The surface this nanobody covers is a patch of helix and neighbouring loops, where tyrosine, methionine and leucine side chains lie beside small polar residues and exposed backbone. It belongs to a nitroreductase family deazaflavin-dependent oxidoreductase from the Terrabacteria group.

Target sequence: MPARTVMRMISGTHELWYRLSGGRIGGRLGHLPILLLTTTGRRSGRRLTTPLVYLPDGENLVIIASNGGSDRHPEWWLNLRSQPAAEVQIGPDTRAVVAHKAEGDERERLWRAVVELYHGYDEYRRMTSREIPVVVLTPKN

Starting nanobody: QVQLQESGGGLVQAGGSLRLSCAVSGILVAIADLYWYRQAPGKQRELVAIILPLDSPAYADSAKGRFTISRDNTKNTVYLQMDNLKPEDTAVYYCNARIGRASYWGQGTQVTVSS

Here is the predicted structure of the unmutated complex.
């Protein structure tokens, strides 16, 4: 009985349970590591928090602005283009980061690494004419 | 044991709609890469729609604007809503779920669109 009630509560907002549990709930989705990215809305100034699958790359974190096969970029990427300073939460830890879009050889290397682990992104690429941004989050210490 | 079972296929006139369902057991649809494929007689299987965890769907050009993939994590079910169907959409439709290197397929459901 209690486990079923807790499961119904967990089926709510991923962000909420991630925050409240310090990443114990929602910090992984099966085998997928999840971070919370908080960006600043370029027009509103409001903070927007999005759970995303990520790939570690040394001290950096790599996220993909796929928005599926859409011709439109995800809002978090539009926010980062305007204000590249952002915040991430991984597990219980929150830290400041700065975003940049990977280009050239960096993009090619990171795309291969992402697809090696997350094969579905290669199908997303095939289904859109838009180049999907590969976004690198560098820690601010 | 992982099982995927498609349903909702059938015969429909051109311009009509169908909703395919794929009931999943043994894994959670919330954490899987979810696909709909189709295979017309004498043709290779082609990807129609995909949805990754925490991401928006993507569609083949032939399906864009007409088909919608979705999931219901509570019912552990994947859907393909197909609107404005054309005879060219006639095929066996398969749902597929992938977790890491493991891939699971349903048996398929026939969709036949008459003119």

All structures and changes in binding here are computed by a model, not measured. Residues are numbered sequentially along each chain, with no antibody numbering scheme.

At the start, the binder's CDR2 loop lies against target Gly120, Tyr121, Glu123, Tyr124 and Met127, and hydrogen bonds to the target loop running from Ser66 to Gly69. CDR1 touches target Leu29 and Gly30, while CDR3 reaches target His119. Each candidate is made from the template, meaning the best design so far.

What happens when L52D puts an aspartate into CDR2? The candidate is expected to be a much weaker binder. Binder Leu52 rests against target Gly120, Tyr121 and Tyr124, and its backbone hydrogen bonds to Tyr124. The mutant has no reliable predicted placement, but burying a charge among these aromatic rings is probably costly.

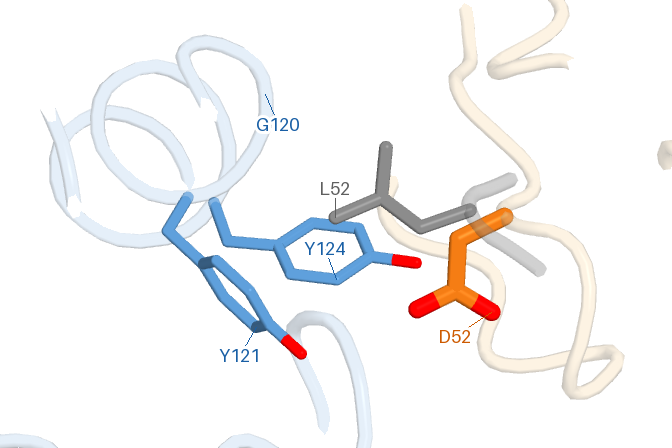
L52D overlaid on the template near target Gly120, Tyr121 and Tyr124, with the old side chain gray, the new one orange and target residues blue. The close-ups each come from a single predicted structure, whose polar contacts are dashed; the description keeps to bonds found in a majority of the models.

How does CDR2 respond to two amides, I50Q and S56N? Much weaker binding is expected. Binder Ile50 covers target Gly120, Glu123, Tyr124 and Met127, while binder Ser56 hydrogen bonds to target Asn67. The new contacts are uncertain. Glutamine may suit that largely nonpolar surface poorly, though either mutation could be responsible.

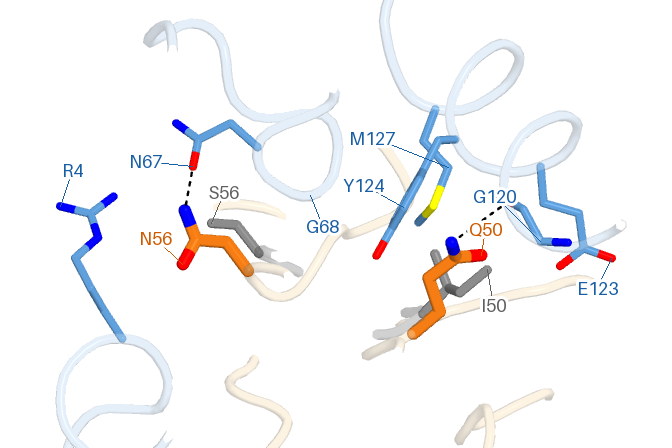
I50Q and S56N beside target Asn67, Glu123, Tyr124 and Met127.

What of Y35F in CDR1 together with L52V? This pair is expected to make a weaker binder. Binder Tyr35 only grazes target Gly120 and Glu123, and phenylalanine grazes just Glu123. Valine keeps the leucine's partners, and binder Asp33 gains a hydrogen bond to the target Gly120 backbone. These contacts do not explain the decline, although the shorter valine may fit less snugly.

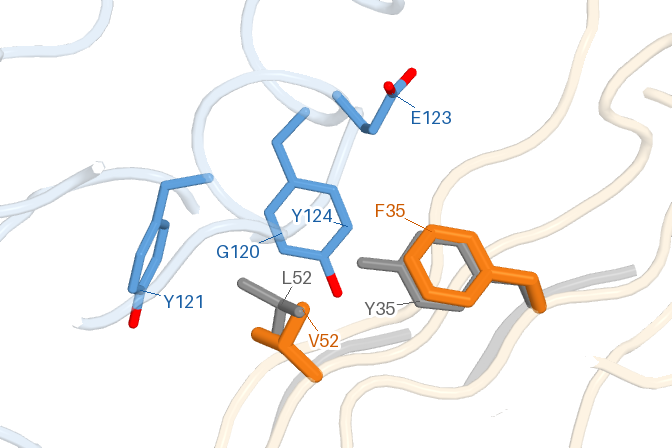
L52V and Y35F with target Gly120, Tyr121, Glu123 and Tyr124.

Where do L52M and D55Y, both in CDR2, take the design? The result is expected to be a far weaker binder. Methionine keeps the leucine's contacts and adds target Tyr118, which binder Asp33 also reaches. Binder Asp55, however, hydrogen bonds to target Ser66 and the Gly68 backbone, and tyrosine trades those bonds for one to target Tyr121. Contacts with target Gly30, Leu32 and Ile34 also disappear, so the gains apparently fail to cover the losses.

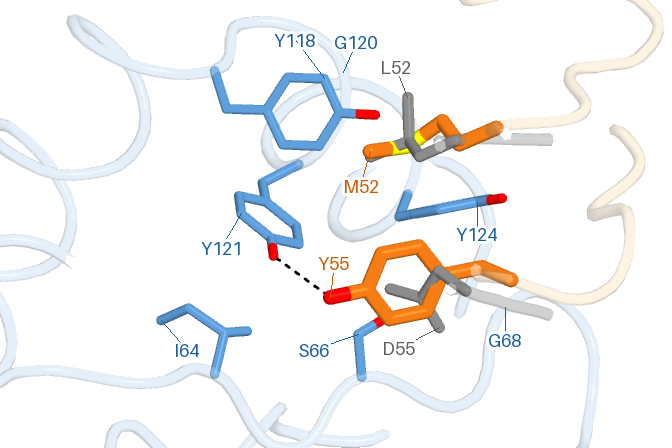
D55Y and L52M among target Ser66, Gly68, Tyr118, Tyr121 and Tyr124.

What if D55W is combined with R98L in CDR3? Here too the prediction is a much weaker binder, and its position on the target is unresolved. Tryptophan is bulky and cannot accept hydrogen bonds as aspartate does, which is a plausible cause. Binder Arg98 leans on target His119, so its replacement may also contribute.

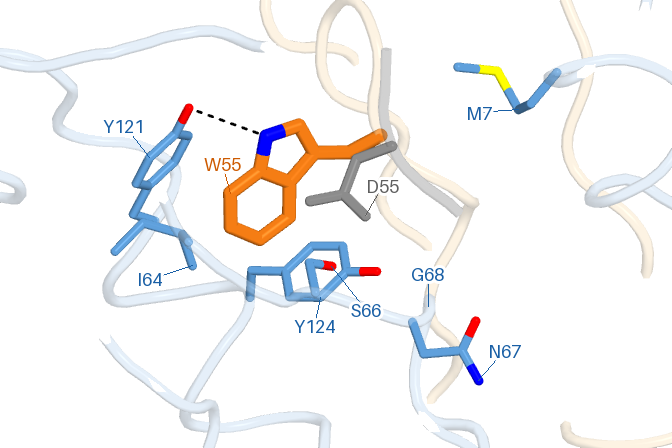
D55W near target Ser66, Asn67, Gly68 and Tyr124.

How do Y35L in CDR1 and P57N in CDR2 fare? They are expected to give a far weaker binder. Binder Tyr35 is peripheral, whereas binder Pro57 shares a backbone hydrogen bond with target Gly69. Proline restricts the backbone and may hold it ready for that bond, but with two mutations and no dependable structure, this remains an inference.

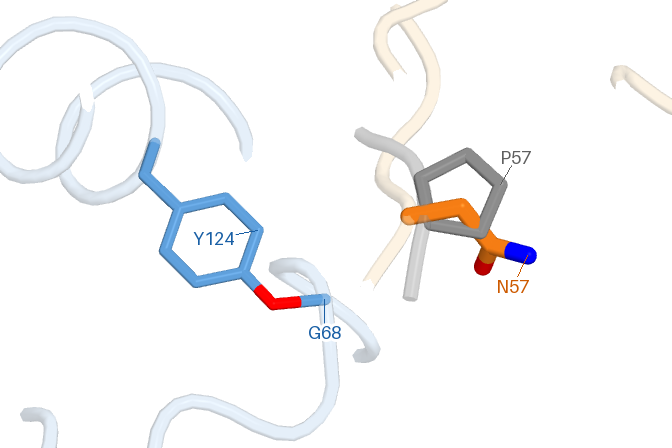
P57N with target Gly68 and Tyr124.

What does I31L, which only moves a side-chain branch in CDR1, do? The candidate is expected to be a weaker binder. Binder Ile31 touches target Leu29 and Gly30, while leucine reaches only Leu29. Since the two side chains are similarly hydrophobic, shape is the likelier explanation.

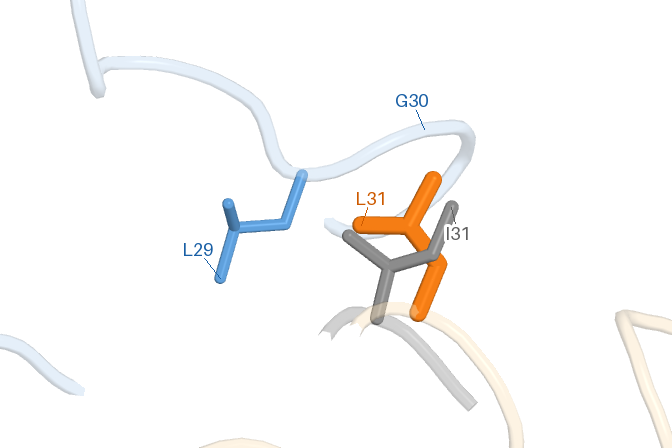
I31L beside target Leu29 and Gly30.

How does an uncharged polar residue behave in CDR2, as in L52Q? A much weaker binder is expected. Glutamine still meets target Gly120, Tyr121 and Tyr124, and binder Asp33 gains a bond to the target Gly120 backbone, but binder Pro57 loses its bond to target Gly69. Taken with L52D, this suggests that the site prefers a nonpolar side chain.

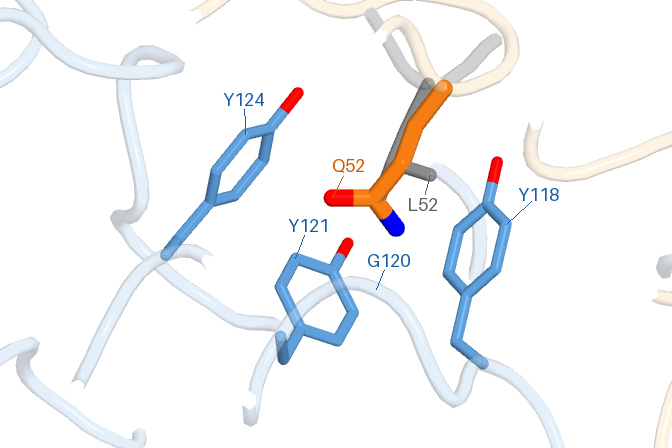
L52Q among target Tyr118, Gly120, Tyr121 and Tyr124.

What follows when P53D and D55N shift a negative charge along CDR2? This candidate is expected to bind far more weakly, and the model cannot place it with confidence. Binder Pro53 lies against target Leu32, an unpromising neighbour for a charge. Asparagine may also be a poorer partner for target Ser66 and Gly68, but the effects cannot be separated.

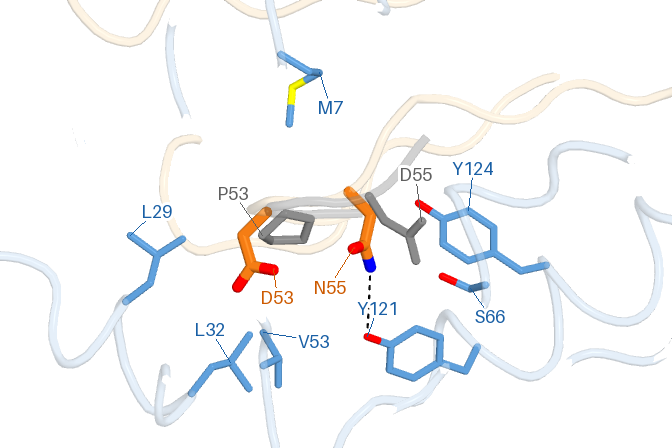
D55N and P53D with target Leu29, Leu32, Ser66 and Tyr124.

What comes of enlarging a CDR1 residue with I31F while shrinking a CDR2 residue with P53G? The expectation is a much weaker binder. The original residues cover target Leu29, Gly30 and Leu32, and no trustworthy arrangement emerges for their replacements. Phenylalanine might crowd this edge, or glycine might loosen CDR2.

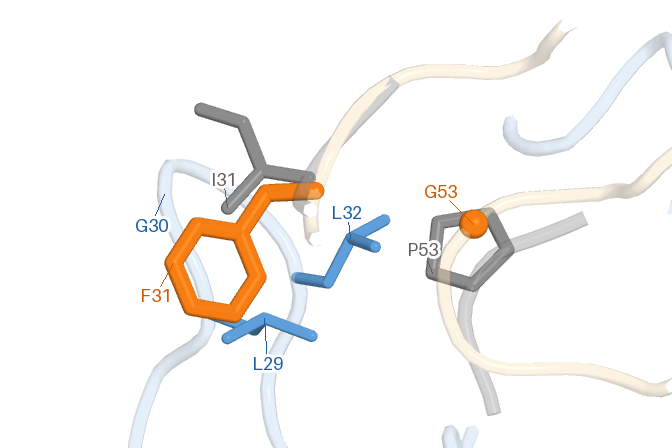
I31F and P53G overlaid on the template near target Leu29, Gly30 and Leu32.

What do two leucines in CDR2, I50L and S56L, produce? This candidate is expected to be a stronger binder and becomes the template. Binder Leu50 retains target Glu123, Tyr124 and Met127 but releases Gly120. Binder Leu56 lies against target Asn67 in place of serine's hydrogen bond and keeps the backbone bond to target Tyr124, while binder Arg98 leaves target His119. Extra nonpolar contact may outweigh these losses, though neither mutation can be credited alone.

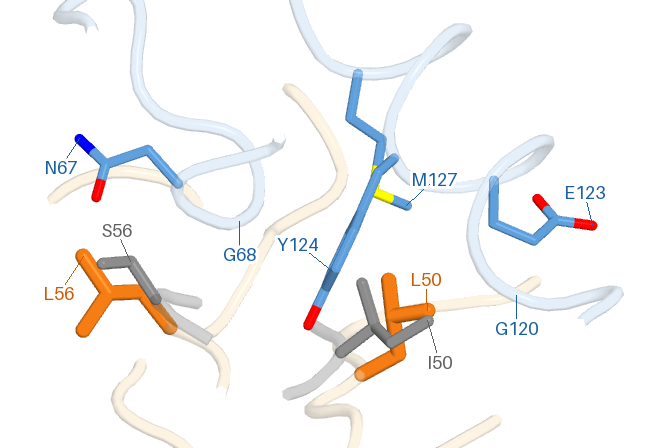
I50L and S56L beside target Asn67, Glu123, Tyr124 and Met127.

How does this template take A30D in CDR1 and L50S in CDR2? It is expected to become a far weaker binder, with no settled position on the target. Binder Ala30 only brushes target Leu29, whereas binder Leu50 sits on the target helix bearing Tyr124 and Met127. As with glutamine earlier, a polar residue at position 50 is the likelier culprit, but it again arrives with a second mutation.

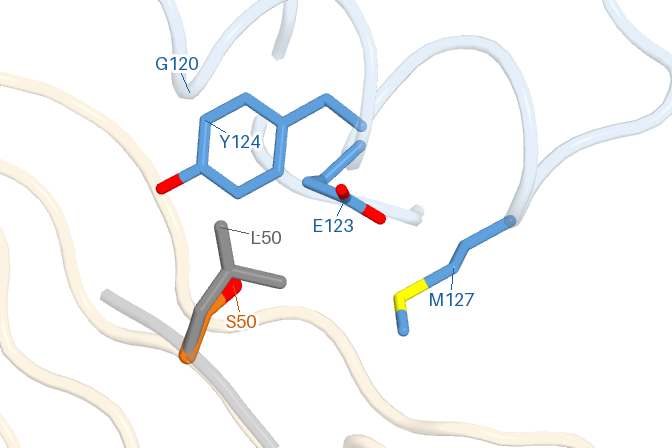
L50S overlaid on the template near target Glu123, Tyr124 and Met127.

What is the effect of D55S alone? The candidate is expected to be a much weaker binder. Serine still touches target Tyr124 but loses the hydrogen bonds to target Ser66 and Gly68. Binder Leu56 gains contact with target Ala3 and Met7 without making up the difference. This isolated mutation is the clearest sign that the aspartate's bonds matter.

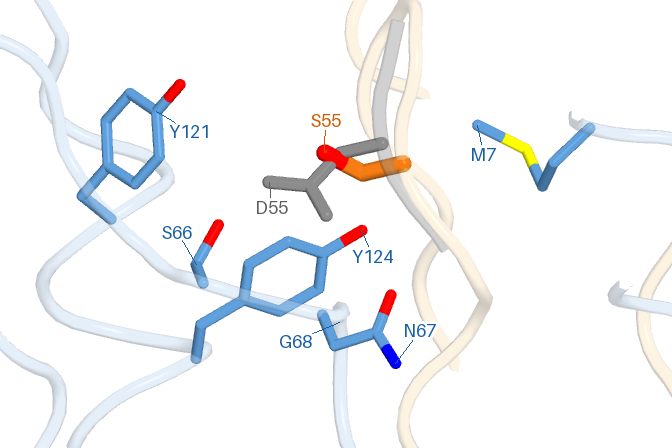
D55S with target Met7, Ser66, Gly68 and Tyr124.

How about L54I and P57L, both in CDR2? Much weaker binding is predicted, and the new contacts cannot be read reliably. Binder Leu54 nestles among the target's Leu29, Ile34 and Leu52, where isoleucine, branching closer to the backbone, may fit badly. Removing the proline could also disturb the bond to target Gly69.

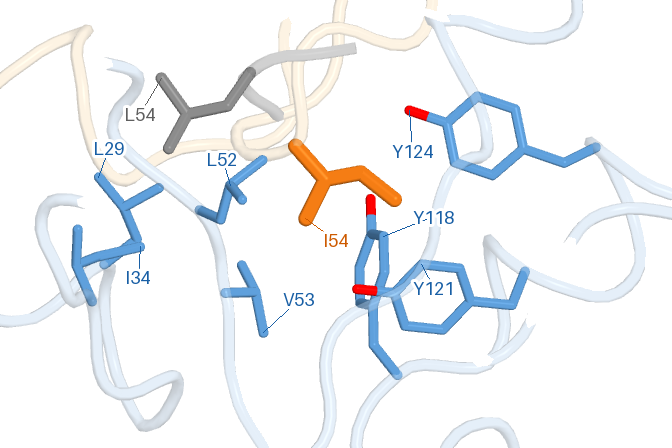
L54I among target Leu29, Ile34, Leu52 and Val53.

What happens with I31P in CDR1 and R101I in CDR3? The pair is expected to make a stronger binder, and both mutations pass into the template. Proline touches target Leu29 and Gly30 just as isoleucine does, and binder position 101 makes no lasting contact before or after. The contacts leave the gain unexplained, although proline might stiffen CDR1.

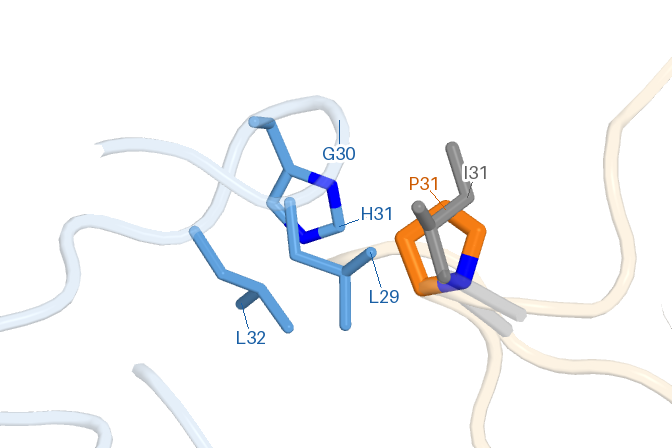
I31P beside target Leu29, Gly30, His31 and Leu32.

What does an aromatic ring do in CDR2 with P53Y? This candidate is expected to be a stronger binder and takes over as the template. Where proline touches target Leu32, tyrosine lies against target Ile10, His14 and Leu29 and hydrogen bonds to His14. Binder Asp33 and Leu52 now engage target Tyr118, while binder Pro31 leaves target Leu29 and Gly30, and binder Leu54 also leaves Leu29. The ring's reach to another helix probably helps repay those losses.

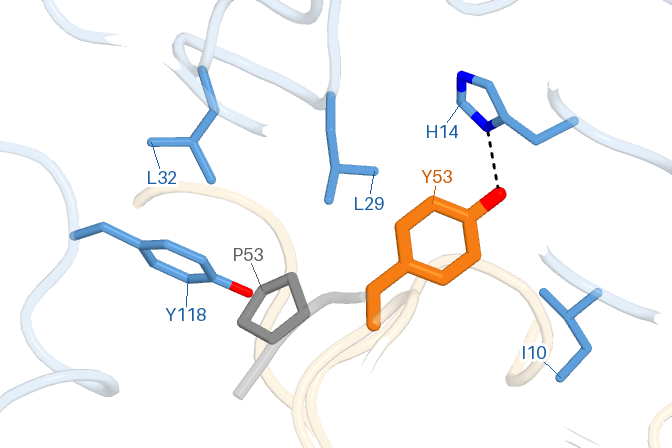
P53Y with target Ile10, His14, Leu29, Leu32 and Tyr118.

How does L54I fare in this setting, paired with Y35S in CDR1? The candidate is expected to be a far weaker binder, and no convincing complex is predicted. In the template, binder Leu54 now contacts target Ile10, Ser11, His14 and Pro51, while binder Tyr35 skims target Gly120. Both candidates carrying L54I do poorly, which hints that leucine's shape matters, though the tyrosine might also support the binder's own fold.

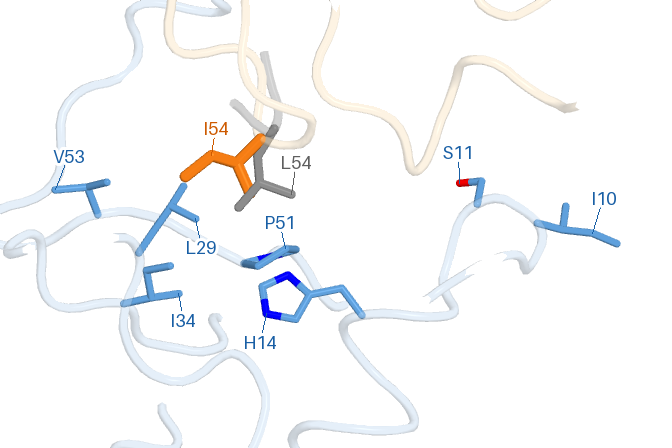
L54I near target Ile10, Ser11, His14 and Pro51.

What does exchanging another CDR2 proline for tyrosine, P57Y, bring? A much weaker binder is expected. Binder Pro57 touches target Ala3 and keeps its backbone bond to target Gly69, whereas the mutant's placement is uncertain. Like the asparagine and leucine candidates, this result fits a need for proline's constrained backbone, here without a second mutation to cloud it.

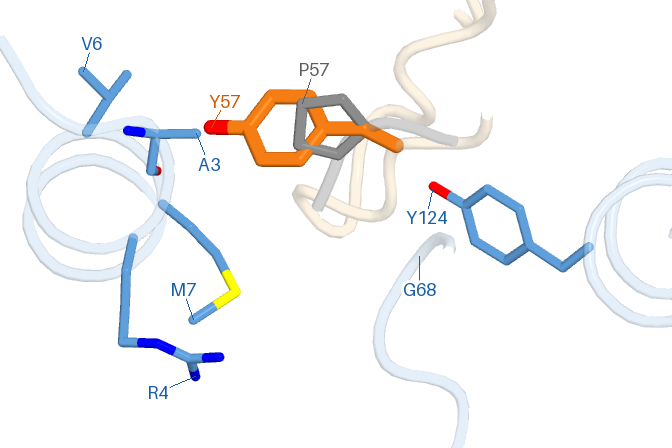
P57Y overlaid on the template near target Ala3, Arg4, Met7 and Gly68.

The best design overall is the candidate that adds P53Y to I31P, I50L, S56L and R101I. It is expected to be a much stronger binder than the starting nanobody, and its interface is predicted with confidence.

Final sequence: QVQLQESGGGLVQAGGSLRLSCAVSGILVAPADLYWYRQAPGKQRELVALILYLDLPAYADSAKGRFTISRDNTKNTVYLQMDNLKPEDTAVYYCNARIGIASYWGQGTQVTVSS

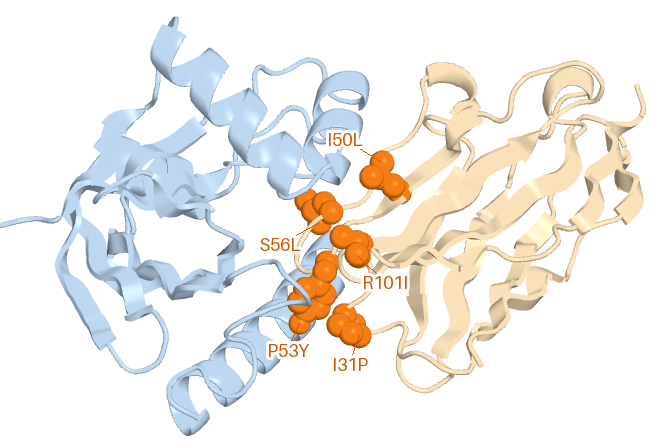
The whole final complex, with the target pale blue, the binder pale orange and side chains that differ from the start as orange spheres.

Against this target, the predictions favor an interface carried by CDR2. They favor leucines at binder positions 50 and 52, which together cover target Tyr118, Tyr121, Tyr124 and Met127, flanked by binder Leu47 and Ala58. On the other side, they favor binder Tyr53 and Leu54 against target Ile10 and His14, with the tyrosine supplying a hydrogen bond. The target loop from Ser66 to Gly69 appears best served by binder Asp55 as a hydrogen bond acceptor and binder Pro57 as a rigid backbone partner. Between them, binder Leu56 offers a nonpolar surface to target Ala3, Arg4, Met7 and Asn67. Outside CDR2, binder Asp33 bonds to target Tyr118, and binder Arg71 touches target Ile10.

The predictions most clearly disfavor a polar or charged side chain at binder position 52 and the loss of Asp55 or Pro57. Polar residues at position 50 and isoleucine at position 54 also look unfavorable, although that evidence comes only from paired mutations.